Designing a minibinder against an mRNA interferase

The target is an mRNA interferase from Bdellovibrionales: MTDPHVNSPNFNVGEIWKVKLYPVRGSEQDGIRPCLIVSPNSMNHPLRTVIVVPLTSSPKAWPTRVNVLVKEAQSQACIEHIRSVSKERFIERLGTASEIEMAMTRKHLCAVFSP

The starting binder has this sequence: SLEKKYLQAFESVQKKFPSKFKIKSVKLVEKDDDIGYSIFRFVVENKKGKIAEYDAKFSALGVELMLRPDSERSLSDKDLIAVMDRLDDYVKNN

Structure prediction before any mutation:
Amino acid sequence: MTDPHVNSPNFNVGEIWKVKLYPVRGSEQDGIRPCLIVSPNSMNHPLRTVIVVPLTSSPKAWPTRVNVLVKEAQSQACIEHIRSVSKERFIERLGTASEIEMAMTRKHLCAVFSP
Amino acid sequence: SLEKKYLQAFESVQKKFPSKFKIKSVKLVEKDDDIGYSIFRFVVENKKGKIAEYDAKFSALGVELMLRPDSERSLSDKDLIAVMDRLDDYVKNN
């Protein structure tokens, strides 16, 4: 297994990576999914884990879906699936979310926790 | 009505940024009252005369905009954030 840390200086907020995710029950999601790093660099750089939001290409208009482009293709951040993942699970950087995509994602994440 | 409130939110955007761009049209294109969202399509002409379409989704969690490749946009990221923030602020306070 290639260590994603060997050739990457850091995992930065806003980066989109291919991440190896395992389902809790093994019922689905045994593949690789793009994930958006939403934690700040003050956490990302020193810790062994980062906080991410998985992306999906199966569009829904649900309130918890925030649109994000991945290599010019439409994708959605599933903000209700926010989770911490080990840096060892990170495989390949796909890109970086734009300023507006991060702003939209942050506002929706905050709204979930600020009723 | 909730739709009327959202249309008024777009009017408030134009009032807040009267010389930066022009909102040419706004229309509801999709809604689902059970799930809890409404999607409006709005057309914006920038100062150079470039016109582009955007979708805004309104829900209990806030406002988000449909993204387009940079080459197809009439507004910068900064201006899109300002529009989104104004829409969201209007809805939360009215």
């Amino acid at each position: 297994m290639t260590d994603p840390h060997v050739n990457s200086p850091n995992f930065n907020v806003g980066e989109i990576w291919k991440v190896k995710l395992y389902p809790v029950r093994g019922s689905e999601q045994d593949g690789i999914r793009p994930c958006l790093i939403v934690s700040p660099n003050s956490m990302n750089h020193p810790l062994r884990t980062v906080i991410v939001v998985p992306l999906t290409s199966s569009p829904k208009a649900w309130p918890t879906r925030v649109n994000v482009l991945v290599k010019e293709a439409q994708s959605q951040a599933c903000i209700e699936h926010i989770r911490s993942v080990s840096k060892e699970r990170f495989i390949e950087r796909l890109g970086t979310a734009s300023e507006i995509e991060m702003a939209m994602t942050r506002k929706h994440l905050c709204a979930v926790f600020s009723p | 009505s909730l739709e009327k409130k959202y249309l008024q939110a777009f009017e408030s955007v134009q009032k807040k940024f009267p010389s930066k761009f022009k909102i040419k049209s706004v229309k509801l294109v999709e809604k689902d009252d059970d799930i809890g969202y409404s999607i409006f399509r709005f057309v914006v002409e920038n100062k150079k005369g470039k016109i582009a379409e955007y979708d805004a989704k309104f829900s209990a969690l806030g406002v988000e905009l449909m993204l387009r490749p940079d080459s197809e946009r009439s507004l910068s990221d900064k201006d899109l954030i300002a529009v989104m923030d104004r829409l969201d602020d209007y809805v939360k306070n009215n």

All structures here are computer models, and every effect on binding is predicted from them rather than measured.

The first design makes two mutations in the binder, L65E and M84I. Leu65, on a strand, only grazes the target's Asn67 and Met104, while the helical Met84 rests against target residues Ala103, Met104 and Lys107. Predicted affinity is far lower, and no reliable complex emerges. A charge beside a nonpolar patch or a β-branched residue in the helix could each be responsible.

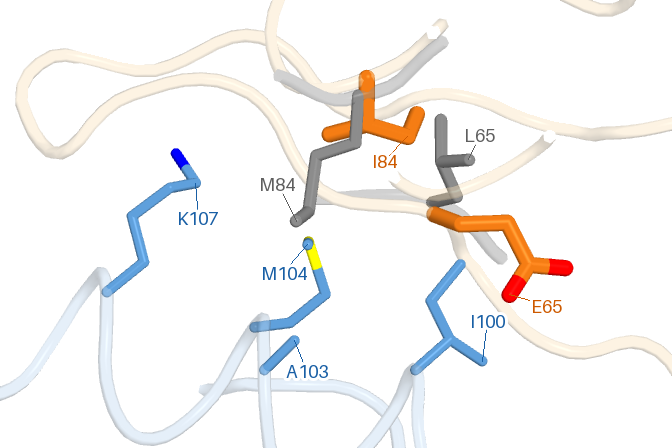
M84I and L65E near the target's Ala103, Met104 and Lys107, with old side chains gray, new ones orange and target residues blue. Throughout, dashed lines are the polar contacts of just the one model drawn; only those that persist from model to model count as bonds in the text.

Again from the starting binder come L61K and L67V. Leu61, in a loop, nestles among the target's Pro63, Thr64, Ala111 and Val112; Leu67 contacts target Ile100 and hydrogen-bonds through its backbone to Gln74. The modelled interface deteriorates sharply, leaving the pose uncertain. Lysine seems ill suited to so nonpolar a site, though the valine may share the blame.

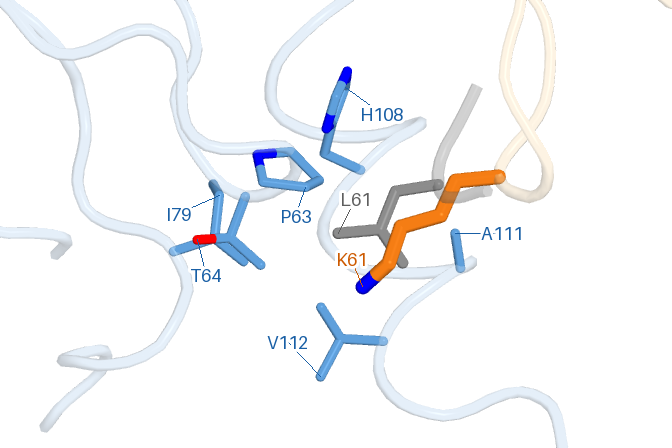
L61K among the target's Pro63, Thr64, Ala111 and Val112.

The next design combines E30I, E64R and D88Q. Glu30 brushes the target's Ala61, and Asp88 forms a salt bridge with its Lys107. Glu64, on a strand, hydrogen-bonds to target Asn67 and lies against Val66, Met104 and His108. Computed binding drops steeply. With no dependable pose, the three effects cannot be separated.

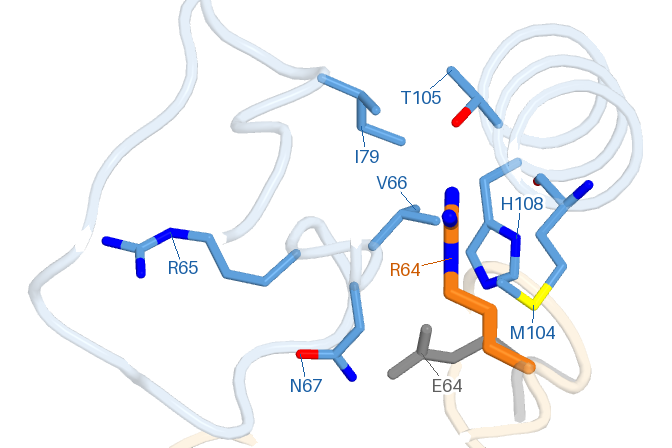
E64R, overlaid on the earlier pose, near the target's Asn67, Met104 and His108.

D34K and K57R follow. Asp34 has no lasting target contact, whereas Lys57, on a strand, hydrogen-bonds to the backbone of the target's Ala61, Trp62 and Arg65. Predicted affinity is higher, and this design becomes the current lead. Arg57 bonds to the target backbone at Trp62, Pro63 and Arg65, leans on Pro63 and adds a hydrogen bond to His108. Its guanidinium group can donate in several directions, which plausibly suits this loop. Lys34 makes no steady contact, but its contribution is not tested separately.

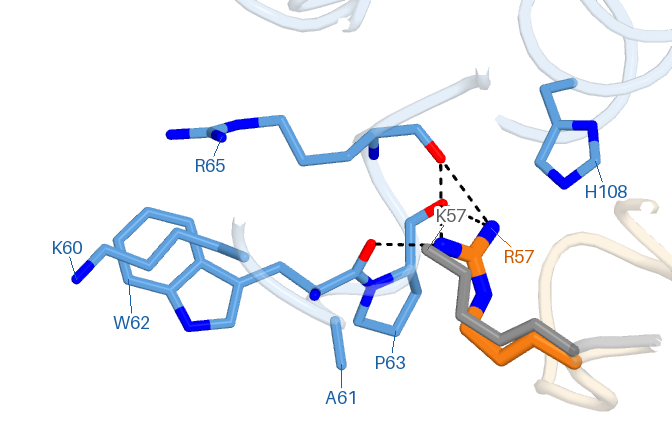
K57R beside the target's Trp62, Pro63, Arg65 and His108.

The current lead then receives S59Q, E64V and D85S. Ser59 sits against the target's Pro63, Glu64 bonds to the backbone of its Asn67, and Asp85 pairs with its Lys107. The modelled interaction gets much weaker and has no settled geometry. Lost polar contacts or crowding at Pro63 might explain this.

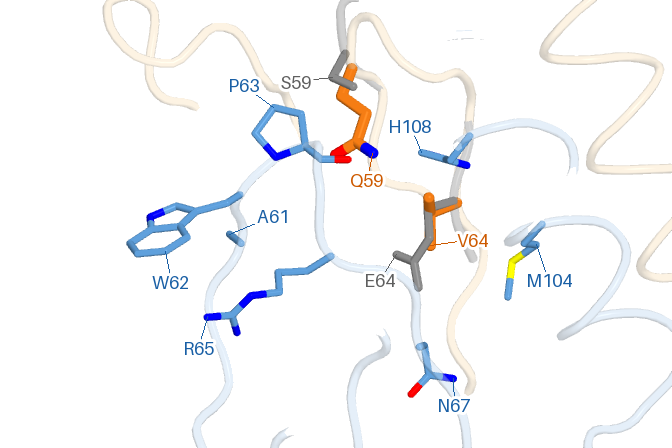
E64V and S59Q, overlaid on the earlier pose, near the target's Pro63, Asn67 and His108.

Another design carries R57N, L65Q and L67Y. Arg57 holds the target loop, Leu65 touches target Met104, and Leu67 meets target Ile100, Glu101 and Met104. The combination is predicted to impair binding severely, and the binder cannot be placed reliably. Asparagine probably lacks arginine's reach, though the leucine replacements may also matter.

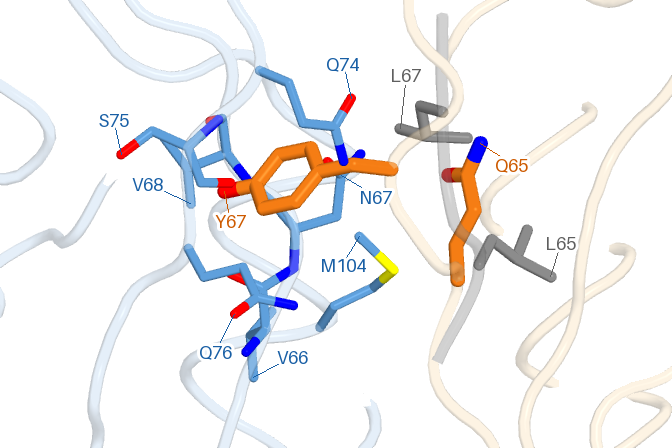
L67Y and L65Q, overlaid on the earlier pose, near the target's Asn67, Gln74 and Met104.

E64R now returns on its own, replacing the glutamate that contacts the target's Val66, Asn67 and His108. The modelled interface improves, and the mutation joins the current lead. Arg64 lies along the target helix at Met104, Lys107 and His108, hydrogen-bonding to His108 and the Lys107 backbone. A long, flexible hydrogen-bond donor apparently fits here, even though binder Asp88 loses its salt bridge. The earlier setback with E64R may reflect its companion mutations or the different background.

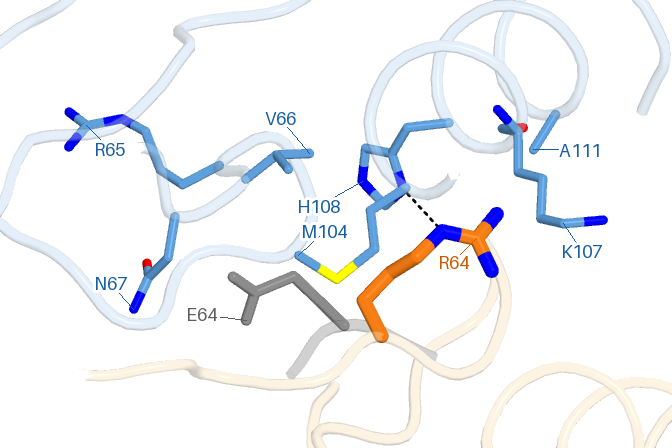
E64R beside the target's Met104, Lys107 and His108.

R57E, R68S and I81V are tried together. Arg57 bonds to the target loop, Arg68 skims the target's Gln74, and the helical Ile81 fits against its Glu99, Ile100 and Ala103. Computed binding goes down sharply, with no credible pose. Glutamate cannot donate hydrogen bonds to backbone carbonyls, a likely cost, and valine offers less surface than isoleucine.

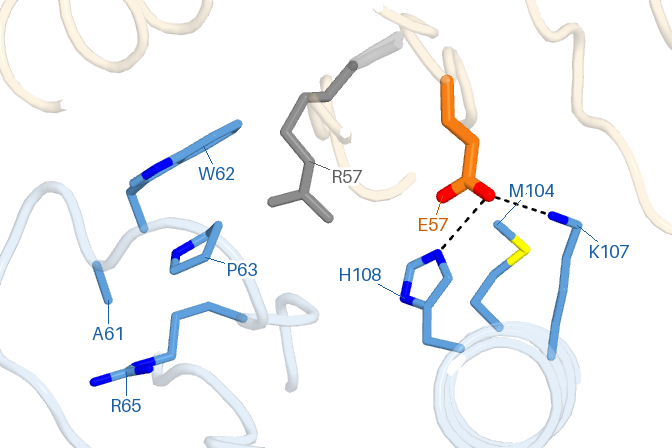
R57E near the target's Trp62, Pro63 and Arg65.

The single mutation V63I enlarges a strand residue that has no consistent target contact. Predicted affinity is much lower, and the pose becomes uncertain. The contacts do not explain this.

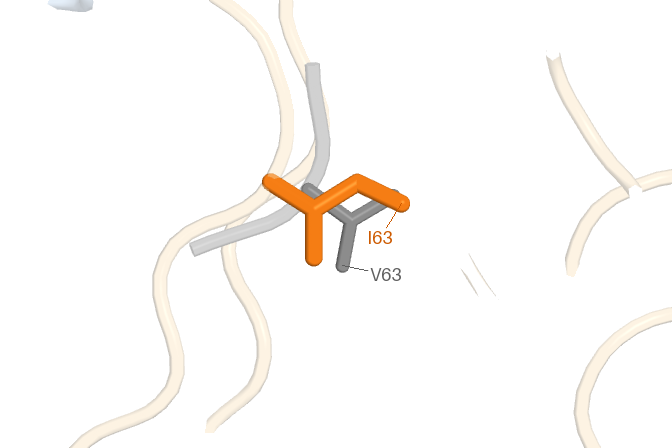
V63I, overlaid on the earlier pose, with no target residue close enough to draw.

E30K and K78H alter residues that only brush the target, at Ala61 and Glu99 respectively. The modelled interaction gets far weaker, without a reliable arrangement. Such marginal contacts offer no clear explanation.

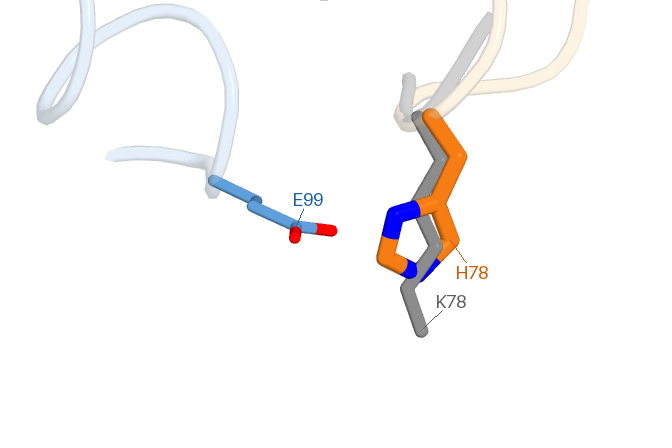
K78H, overlaid on the earlier pose, near the target's Glu99.

Next come R64Y, L67T and P69I. Arg64 bonds to the target helix, Leu67 covers the target's Ile100 and Met104 and bonds to its Asn67, and Pro69 touches its Leu69 and Gln74. The modelled interface deteriorates greatly. Tyr64 contacts target Val66, Met104 and His108 and bonds to the Asn67 backbone, while Ile69 meets target Leu69 and Glu101. Thr67 merely grazes target Asn67. Lost nonpolar contact may contribute, but no mutation is isolated.

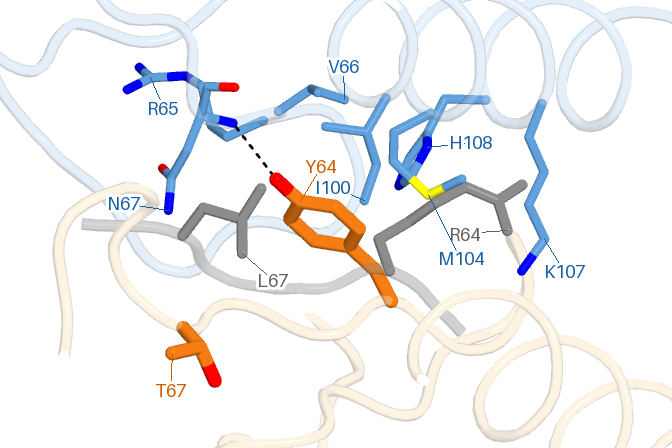
R64Y and L67T near the target's Asn67, Ile100, Met104 and His108.

Y37W and I39L change one binder strand, where Tyr37 rests on the target's Ala61 and Pro63 and Ile39 just reaches Ala61. Computed binding goes down. Trp37 keeps the same partners, and Leu39 has no steady contact. The larger ring seems to gain nothing, although either mutation could cause the decline.

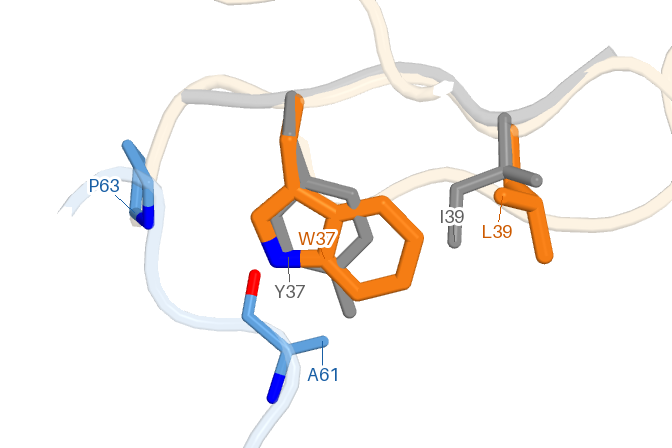
Y37W and I39L beside the target's Ala61 and Pro63.

The following design combines I35Y, V63I and R64Q. Ile35, in a loop, touches the target's Trp62 and Pro63, Val63 has no steady partner, and Arg64 bonds to target Lys107 and His108. Together they are predicted to improve binding, and all three enter the current lead. Tyr35 rests on target Trp62, and Ile63 lightly touches target Met104 and His108. Gln64 bonds to the target backbone at Arg65 and Asn67 and lies against Val66 and Met104.

Elsewhere, binder Arg57 gains bonds to target Ala61 and His108, while binder Leu67 loses its hold on the target. An amide, both donor and acceptor, may suit the exposed strand backbone, but the credit cannot be divided. V63I fared badly alone, so its effect appears to depend on context.

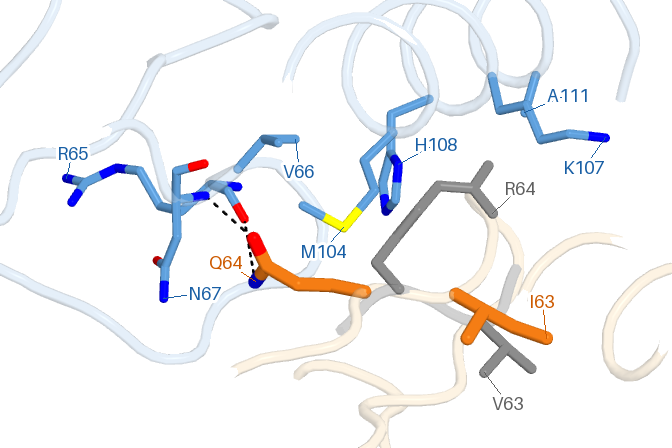
R64Q and V63I near the target's Arg65, Val66, Asn67 and Met104.

R57F replaces the arginine that now bonds to the target's His108 and its backbone at Ala61, Trp62, Pro63 and Arg65. The modelled interaction gets weaker. Phe57 lies against target Ala61 and Pro63 but makes none of those bonds. This isolated mutation suggests that nonpolar contact cannot replace a long hydrogen-bond donor here.

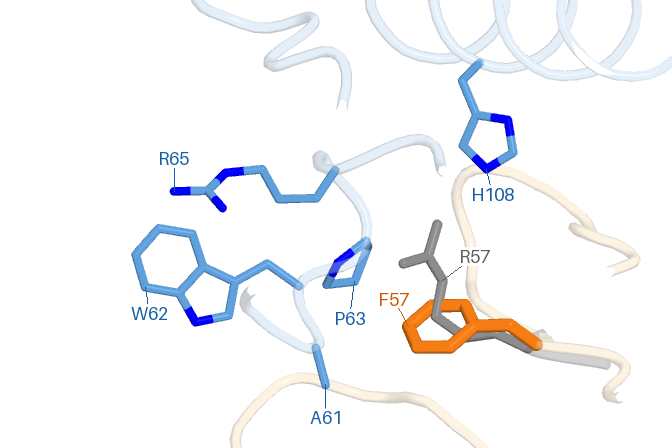
R57F beside the target's Ala61, Trp62, Pro63 and Arg65.

R57F is then paired with L61S, again on the current lead. Besides the arginine's bonds, this involves Leu61's contacts with the target's Pro63, Thr64, His108, Ala111 and Val112. Predicted affinity is far lower, and no trustworthy pose remains. The loss exceeds that from R57F alone, pointing to Leu61: serine is presumably too small and polar for its site.

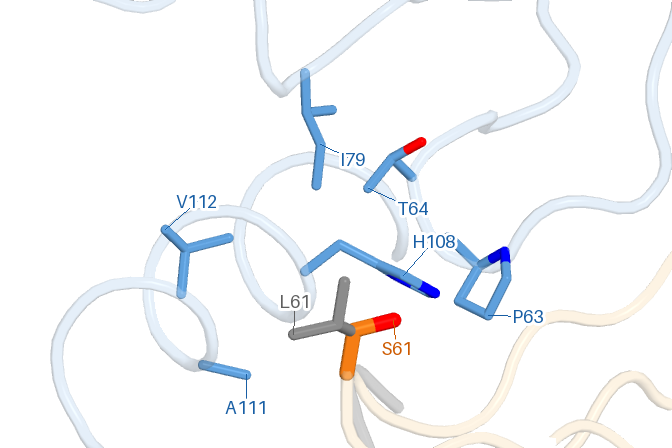
L61S, overlaid on the earlier pose, among the target's Pro63, His108, Ala111 and Val112.

G36T adds a side chain where the binder only skims the target's Pro63. Computed binding is essentially unchanged, and the mutation is not kept. Thr36 is just as peripheral, which probably explains the tolerance.

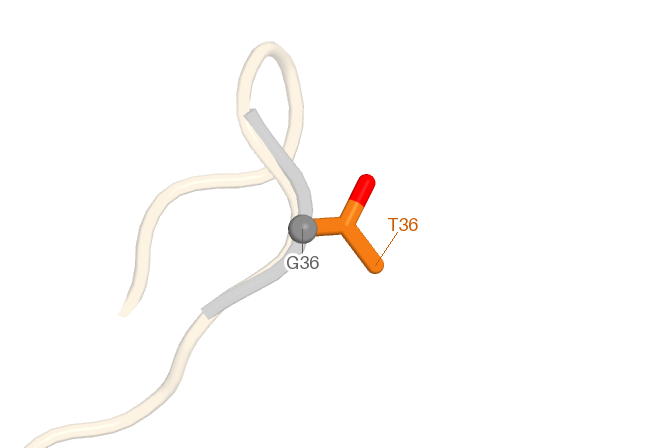
G36T, with no target residue close enough to draw.

K78E reverses the charge of a helical residue with no lasting target contact. Predicted affinity stays about level, and the current lead stands. Glu78 also finds no partner, so charge here seems to matter little.

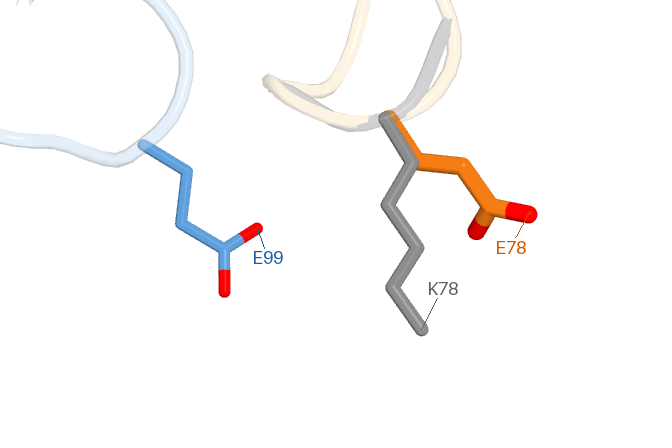
K78E near the target's Glu99.

D77L and K78N change the same helix. Lys78 has no steady partner, but Asp77 hydrogen-bonds to the target's Ser98 and the backbone of Glu99 and Ile100, despite the like charge of Glu99. The modelled interface deteriorates markedly. Leu77 touches only target Ile100, Asn78 finds no partner, and binder Leu80, Ile81 and Met84 each lose contact with target Ile100 or Ala103. Aspartate probably caps the start of the target helix by accepting bonds from its backbone amides, which leucine cannot do, though K78N is not tested alone.

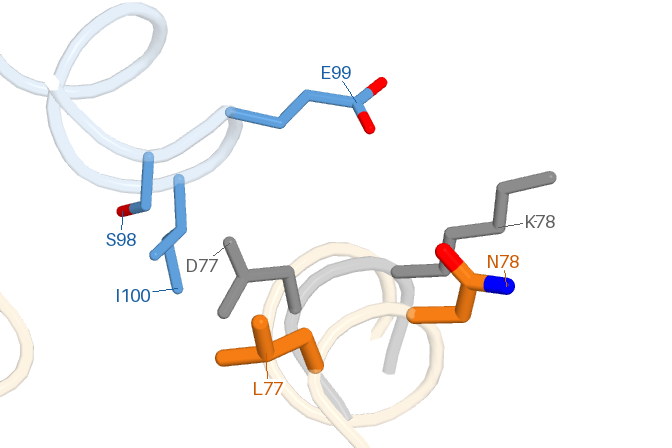
D77L and K78N near the target's Ser98, Glu99 and Ile100.

The best design overall carries D34K, I35Y, K57R, V63I and E64Q relative to the start. Its predicted affinity is far higher, and its interface is modelled with confidence.

Its sequence is: SLEKKYLQAFESVQKKFPSKFKIKSVKLVEKDDKYGYSIFRFVVENKKGKIAEYDARFSALGIQLMLRPDSERSLSDKDLIAVMDRLDDYVKNN

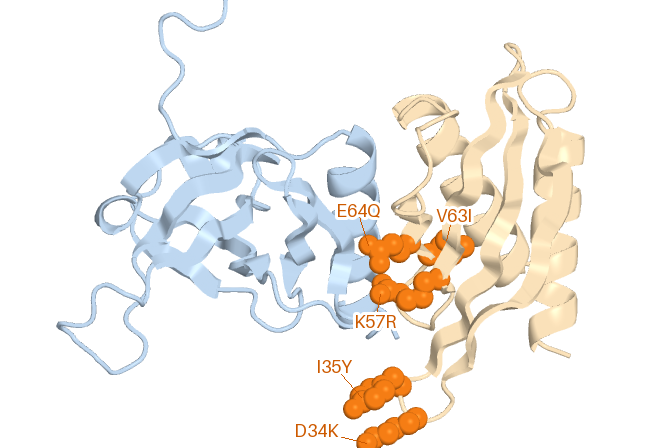
The final complex, with the target pale blue, the binder pale orange and side chains that differ from the start as orange spheres.

The predictions favor a binder that meets this target's exposed backbone with polar groups. Binder position 57 suits arginine, a long donor reaching the target loop from Ala61 to Arg65. Position 64 suits a flexible hydrogen-bonding residue, either glutamine facing the target strand or arginine facing its helix. Position 77 appears to suit aspartate at the start of that helix.

Around these, the models favor leucine at binder position 61, against target Ala111 and Val112. The best design also sets Tyr35 and Tyr37 against the target loop, lays Leu80, Ile81 and Met84 over the target's Ile100, Ala103 and Met104, and pairs Asp85 and Asp88 with its Lys107, though none of these is tested alone. The predictions argue against removing the long donor at 57, placing a polar or charged residue at 61, or making 77 nonpolar, with the evidence for the last two coming from combined mutations.